Engineer: This largely helical site on Paenibacillus FliS, a flagellar secretion chaperone, mixes aromatic and aliphatic side chains with glutamates and glutamines. How does an antibody Fv cover the greasy parts while satisfying the polar ones?

The target is: MAPTPNYQQQYLKAKVETASPGDLTLLLYEELHRKLNMARVLYEKGQFPEMMDRLHGARSILYEFIATLNFEYEISHQLRQLYDYYIRRIGDFAVNKDISILDEVIEFAREYTDTWRQALAQVKSAKGKS

The starting Fv is: VH: QVQLVQSGAEVKKPGASVKVSCKASGYTFIRHKINWMRQAPGQGLEWMGWIEPVNGSTTYADKFQGRVTFTLDTSISTAYMELSRLRSDDTAVYYCARLAFFNWIGKSYWGQGTLVTVSS VL: DVVMTQSPLSLPVTLGQPASISCRSSQSLVIFFGLIMLHWYLQKPGQSPQLLIYLASNRASGVPDRFSGSGSGTDFTLKISRVEAEDVGVYYCMQTFSPPYTFGQGTKLEIK

The predicted pose of the binder on its target:
């Protein structure tokens, strides 16, 4: 029996394919945050194989962030170091199951999602005025 | 609540060294650079450099190259700035700061400042 | 090094009147996604600098809406719609586009 299409994943794919580069980054931050929160739920339920799938997906998003950086900007070196750090922290949690590490990564994802959302909203508002 | 608390005022003679501490609390110390700035009496702000707690990497402004050293003690969430071969024009208030950047939501945190007076 | 130039350096203002401070950079401060690595700080007398505006136009947490920032690549403006007594101090623009990070010379705002 063929799997039923995941309408949420199909919707996300369509949003990614039509988004501006900044909107794509924000969508990926939102997805990162969502995957990490799901991993926390799965941890609480003891569903470790499913949790590991979410953690793998989260690290894949961080690798994508690194792969799309333009290193002509000095800030990109700083962002690369930050993303490298959280890739390692996800790995640390996967090995030792110390939930405080996962909570640290969740907080990072939440903070950066909020920061990017606010900054990109201001850029769009300024452009709309001209 | 994020705080950066610096060591107290210091008086030094020319040629001496000074070491200013900056104790951080209320956030994950390793996540955020610590920047150092100074401000001579009646003058503007001047960036001295930063240290990245995650790897200990430092960047120094050229003006201070060879005279300044940034260090950390991550076990007590503390950053240090040491300035050697002091001159009278090094008299200033020295600040540590976690500056507004991508890892904040509209916030920037500065220490209270440390006055270093260099006089003969 | 990116040079930041502020004007005016001294700004006496009558209470309740608007104020405007200009900042110019020697090169574009724009990075990816159109983000502008330009920030405004206020240093009140006897205090550490405090963030007012980040990324050219975003008000920092707790900053009143009478403060606004605008600008493009190299030309930036901080506006105060109605100056209050508590706005007295020195205003600095700062770039974080590339090290060394640099500040404008400062604009001293005083009540006339």
């Amino acid at each position: 029996m063929a799997p039923t299409p995941n309408y949420q994943q199909q919707y996300l794919k369509a949003k990614v394919e039509t988004a501006s580069p900044g909107d794509l980054t924000l969508l990926l931050y939102e997805e990162l945050h969502r995957k990490l929160n799901m991993a926390r739920v799965l941890y609480e339920k003891g569903q470790f194989p499913e949790m590991m799938d979410r953690l793998h997906g989260a690290r894949s998003i961080l690798y994508e962030f690194i792969a799309t950086l333009n290193f002509e900007y000095e800030i990109s070196h700083q962002l690369r170091q930050l993303y490298d750090y959280y890739i390692r922290r996800i790995g640390d949690f996967a090995v030792n199951k110390d939930i405080s590490i996962l909570d640290e990564v969740i907080e990072f994802a939440r903070e950066y999602t909020d920061t990017w959302r606010q900054a990109l909203a201001q850029v769009k508002s300024a452009k709309g005025k001209s | 609540q994020v705080q950066l608390v610096q060591s107290g005022a210091e008086v030094k003679k020319p040629g001496a060294s000074v070491k200013v501490s900056c104790k951080a609390s209320g956030y994950t110390f390793i996540r955020h650079k610590i920047n150092w700035m100074r401000q001579a009496p009646g003058q503007g702000l001047e960036w001295m450099g930063w240290i990245e707690p995650v790897n200990g990497s430092t960047t120094y402004a050229d003006k201070f190259q060879g005279r300044v050293t940034f260090t950390l003690d991550t076990s007590i969430s503390t950053a240090y700035m040491e300035l050697s071969r002091l001159r009278s024009d090094d008299t200033a208030v020295y600040y540590c700061a976690r500056l507004a950047f991508f890892n904040w939501i509209g916030k920037s945190y500065w220490g209270q400042g440390t006055l270093v007076t260099v006089s003969s | 090094d990116v040079v930041m130039t502020q004007s005016p350096l001294s700004l006496p203002v009558t209470l309740g009147q608007p104020a405007s401070i200009s900042c110019r950079s020697s090169q574009s401060l724009v990075i990816f996604f159109g983000l502008i690595m330009l920030h405004w700080y206020l240093q009140k007398p006897g205090q550490s600098p405090q963030l007012l505006i980040y990324l050219a136009s975003n008000r920092a947490s707790g900053v009143p809406d009478r403060f606004s920032g605008s600008g493009s690549g190299t030309d930036f403006t901080l506006k105060i719609s109605r100056v209050e007594a508590e706005d007295v101090g020195v205003y600095y623009c700062m770039q974080t586009f590339s090290p060394p990070y640099t500040f404008g010379q400062g604009t001293k705002l005083e009540i006339k």

Analyst: Every structure, gain, loss and tie here is computed rather than measured. H: and L: mark the antibody's heavy and light chains, target residues have no prefix, and numbering runs sequentially along each chain. Each step is compared with the parent sequence, the best design so far.

Engineer: Is L:S57H a gain, a loss or neutral for binding?

Analyst: Neutral, as predicted, so the parent sequence stays. In CDR-L2, serine only grazes Q122, while histidine rests against Q122 and A126 without evident benefit.

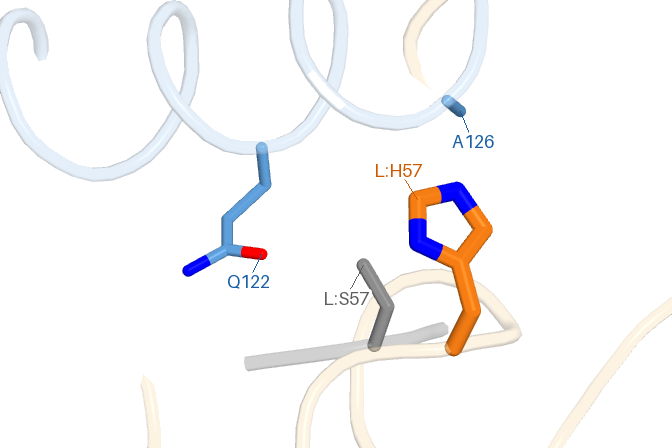
L:S57H beside Q122 and A126, with the old side chain gray, the new one orange and target residues blue. Dashes in these pictures mark polar contacts in a single prediction; the discussion ignores those that don't recur across predictions.

Engineer: Are L:I31M and L:F33N likely to reinforce the interaction?

Analyst: No, they are predicted to undermine it. In CDR-L1, L:I31 contacts Y73 and I75, and L:F33 covers P21, G22, T25 and W116. The variant cannot be placed reliably, but asparagine plausibly replaces that ring poorly.

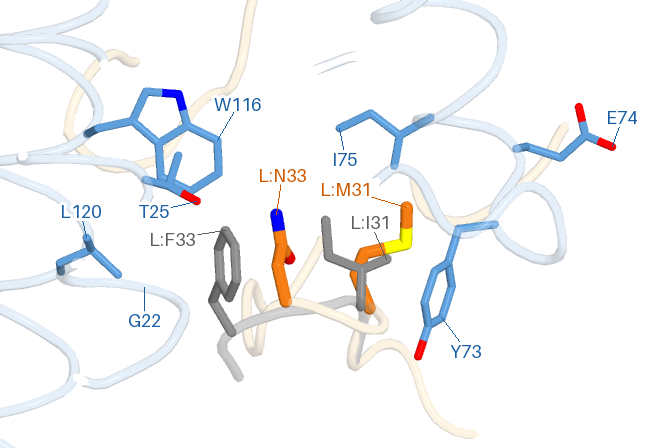
L:I31M and L:F33N laid onto the parent's pose, near T25, Y73, I75 and W116.

Engineer: Would L:I31A disrupt binding?

Analyst: Yes, predicted binding suffers. The pose is uncertain, but alanine probably lacks isoleucine's reach toward Y73 and I75.

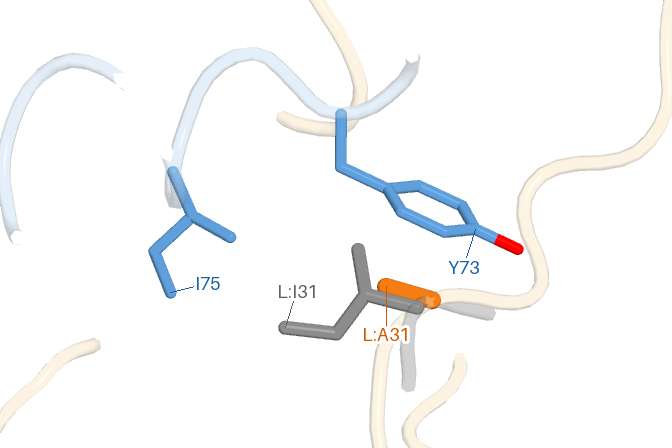
L:I31A beside Y73 and I75.

Engineer: Would H:N55D with L:L35M hurt the antibody's grip?

Analyst: Yes, it is expected to weaken. Originally H:N55 skims Q81 and L:L35 leans on W116. With no dependable new pose, the contacts cannot explain the loss.

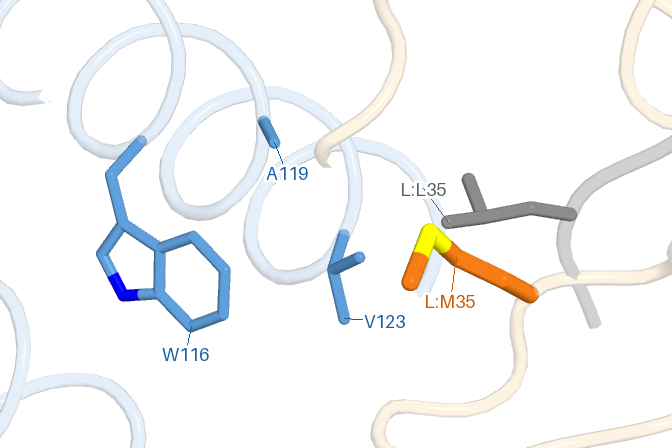
L:L35M near W116, A119 and V123.

Engineer: How would you label H:N103F with L:F32W?

Analyst: A predicted loss. H:N103 hardly reaches E111, whereas L:F32 nestles among Y73, I75, L79 and W116. Tryptophan may fit there less well, though the pose is unresolved and either mutation could be responsible.

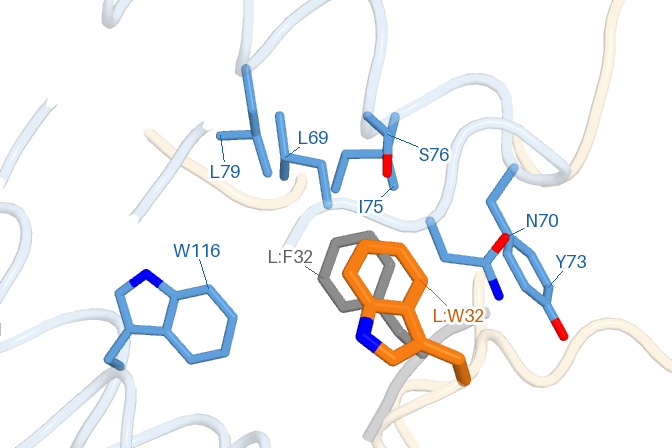
L:F32W among Y73, I75, L79 and W116.

Engineer: Should H:F101V with L:F32Q reinforce the interaction?

Analyst: No, the prediction is weaker binding. Both original rings touch I75, so the pair probably strips away hydrophobic cover, although the new arrangement is unclear.

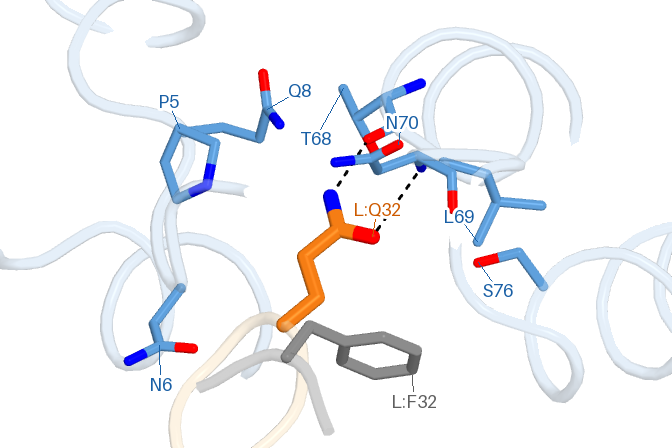
L:F32Q with T68, L69, N70 and S76.

Engineer: Would L:P99S disrupt binding?

Analyst: No, it enhances predicted binding and joins the parent sequence. Proline in CDR-L3 simply rests against E74. Serine hydrogen-bonds to it through both backbone and side chain, plausibly because it offers the carboxylate donors that proline lacks.

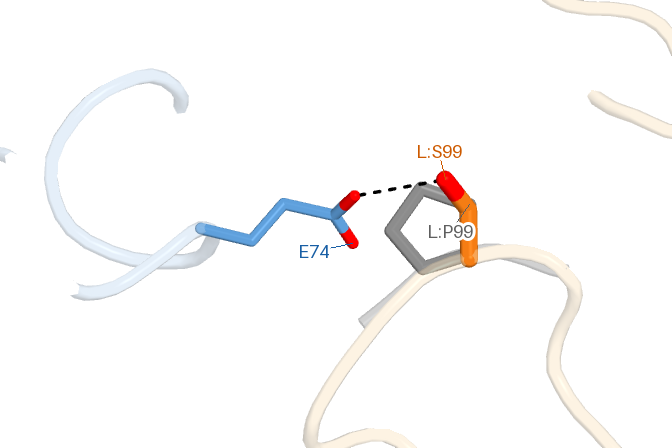
L:P99S beside E74.

Engineer: Would H:N55S with L:F32L hurt the grip?

Analyst: Yes, the computed grip is far weaker. H:N55 only brushes Q81, so losing the L:F32 ring from its hydrophobic cluster is the likelier cause, but no trustworthy pose confirms that.

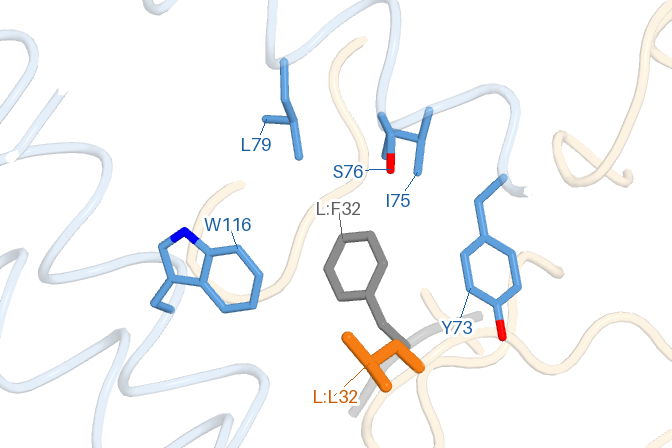
L:F32L laid onto the parent's pose, among Y73, I75, L79 and W116.

Engineer: Gain, loss or neutral for H:F101Y with L:F32Q?

Analyst: A large predicted loss. Both mutations add polarity where phenylalanines meet I75, which may be costly to bury. The geometry is again uncertain.

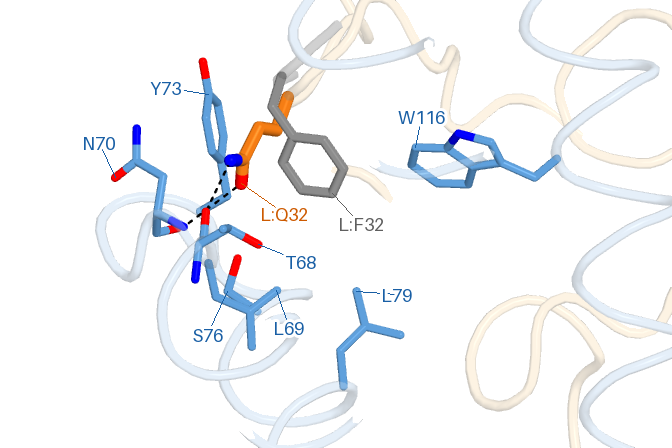
L:F32Q with N70, Y73, L79 and W116.

Engineer: Are H:E52F and H:W104Q likely to reinforce the interaction?

Analyst: Yes, the predicted gain is large, and both are carried forward. In CDR-H2, glutamate scarcely meets Q81, while phenylalanine lies against Q78, Q81 and L82. H:W104 grazes T115, and its replacement grazes E111 and T115. Elsewhere, L:F32 loses L79. A ring covering leucine and the glutamines' methylene groups seems the likeliest explanation, but neither mutation is tested alone.

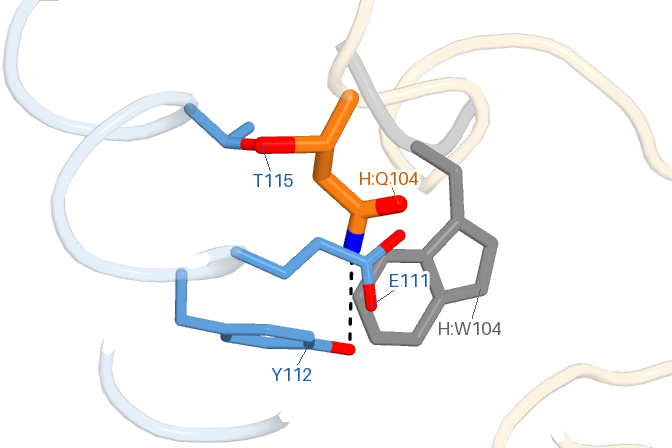
H:W104Q near E111, Y112 and T115.

Engineer: Would H:I30L with H:N55L disrupt binding?

Analyst: Yes, modelled binding drops. H:L55 settles against Q81 and Y85, but H:L30 gives up isoleucine's contact with Y85, and neighboring H:R31 loses its hydrogen bond and packing with Y86. Those losses may outweigh the added contacts.

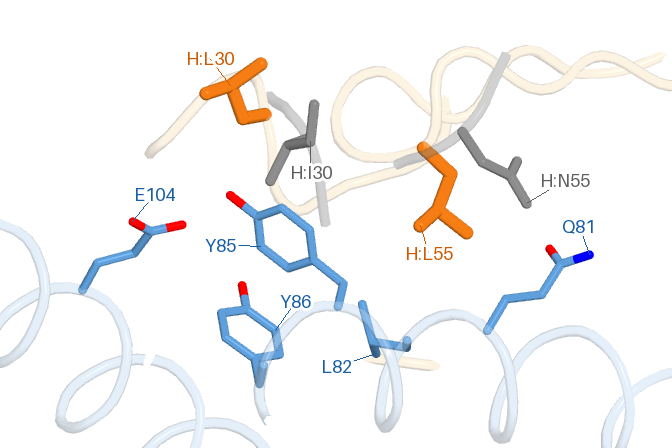
H:I30L and H:N55L near Q81, Y85 and Y86.

Engineer: Would H:N55H with L:F32W loosen the grip?

Analyst: Yes, it is predicted to weaken greatly. Histidine hydrogen-bonds to the Q81 backbone, and tryptophan keeps Y73, I75 and W116 while adding L79 and a hydrogen bond to S76. H:F101 does lose W116, but the contacts do not explain so large a fall.

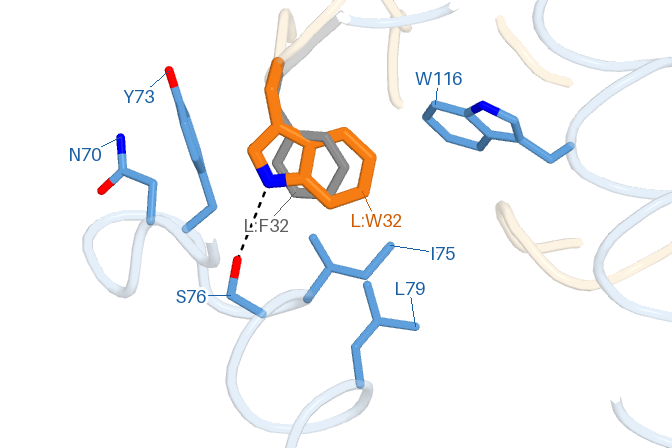
L:F32W among Y73, I75, S76, L79 and W116.

Engineer: Which label fits H:F102L with L:L35F?

Analyst: A predicted gain, and both enter the parent sequence. In CDR-H3, the smaller H:L102 keeps I75 and trades Q78, L79 and Y112 for W116. The larger L:F35 keeps W116 and A119 and extends to L120 and V123. Together they seem to fit this nonpolar helix face better.

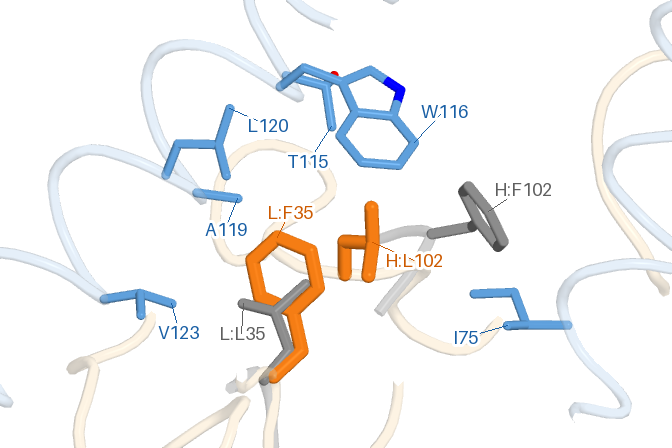
H:F102L and L:L35F near I75, W116, A119, L120 and V123, with the old binder laid onto the new pose.

Engineer: Is the interaction likely to be reinforced by L:F32E with L:F33Y?

Analyst: No, it is severely undermined in the prediction. Glutamate keeps Y73 but loses I75 and W116. Tyrosine retains most of its predecessor's contacts and hydrogen-bonds to T25, while the L:S99 and L:Y101 side chains lose their hydrogen bonds to E74. A charge in the hydrophobic cluster is the likelier culprit.

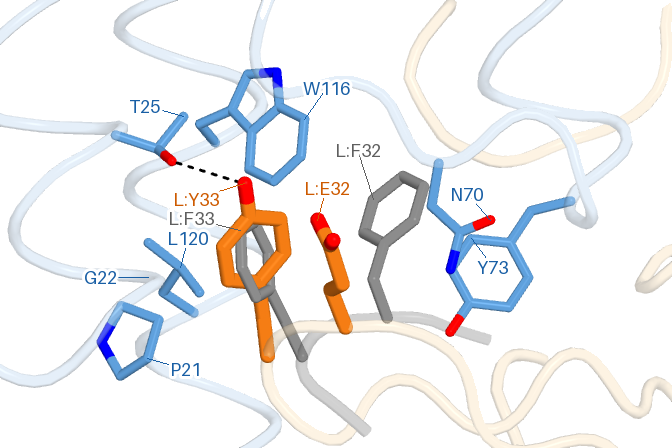
L:F32E and L:F33Y near P21, T25, Y73 and W116.

Engineer: Would H:K33P with H:F101L disrupt binding?

Analyst: No, computed binding looks undisturbed, and the parent sequence stays. Proline still touches Q78 without lysine's hydrogen bond, and leucine still meets I75. New hydrogen bonds from H:R31 to Y112 and H:H32 to E111 may offset that loss and the loss of L:S99's bonds to E74.

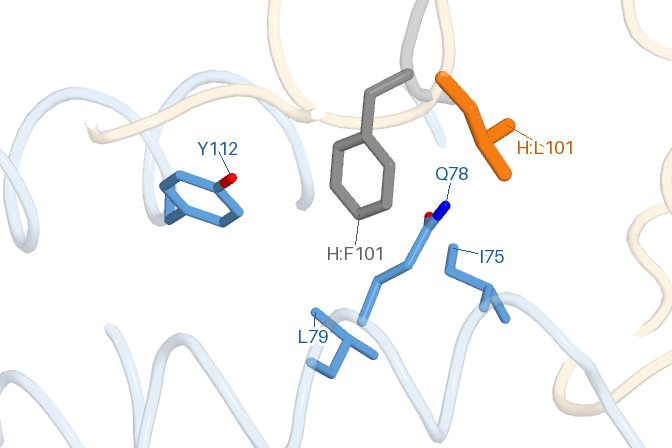
H:F101L near I75, Q78, L79 and Y112.

Engineer: Would L:F32Y with L:N58L hurt the grip?

Analyst: Yes, weaker binding is expected. Leucine contacts Q122 just as asparagine does. Tyrosine hydrogen-bonds to S76 and the N70 backbone but leaves W116, perhaps a poor trade for aromatic packing.

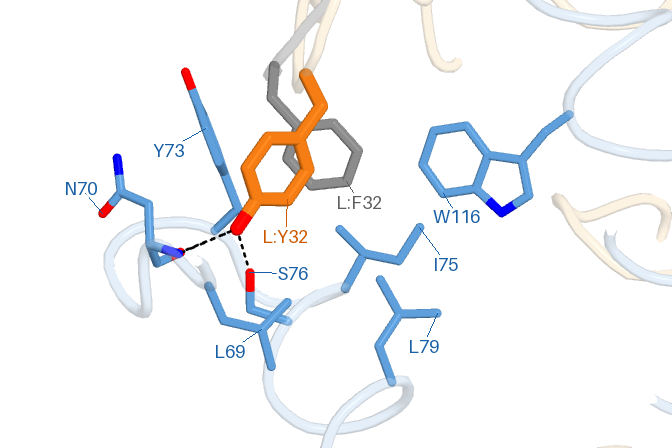
L:F32Y among N70, Y73, I75, S76 and W116.

Engineer: Which design ranks best overall?

Analyst: The one carrying H:E52F, H:F102L, H:W104Q, L:L35F and L:P99S. Its interface is confidently modelled, and it is predicted to bind far better than the start.

Its sequence is: VH: QVQLVQSGAEVKKPGASVKVSCKASGYTFIRHKINWMRQAPGQGLEWMGWIFPVNGSTTYADKFQGRVTFTLDTSISTAYMELSRLRSDDTAVYYCARLAFLNQIGKSYWGQGTLVTVSS VL: DVVMTQSPLSLPVTLGQPASISCRSSQSLVIFFGFIMLHWYLQKPGQSPQLLIYLASNRASGVPDRFSGSGSGTDFTLKISRVEAEDVGVYYCMQTFSSPYTFGQGTKLEIK

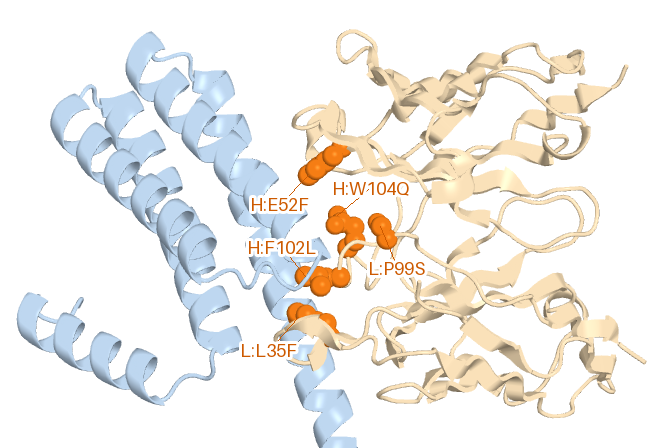
The final complex, with the target pale blue, the binder pale orange and side chains that differ from the start as orange spheres.

Engineer: What does this target want from a binder?

Analyst: The predictions favor hydrophobic cover over Y73, I75 and W116, extending to P21 and V123, from L:I31, L:F32, L:F33, L:F35, H:F101 and H:L102. They also favor a design with a ring at H:52 against Q78, Q81 and L82, and with H:I30 and H:V54 against Y85. Around these sit polar partners: L:S99 and L:Y101 hydrogen-bond to E74, while H:R31 hydrogen-bonds to Y86 and forms a salt bridge with E111.

They disfavor trimming L:I31 to alanine or replacing L:F32. Every variant with a larger, smaller, polar or charged residue at L:32 ranks lower, even with added hydrogen bonds, though each also carries a second mutation.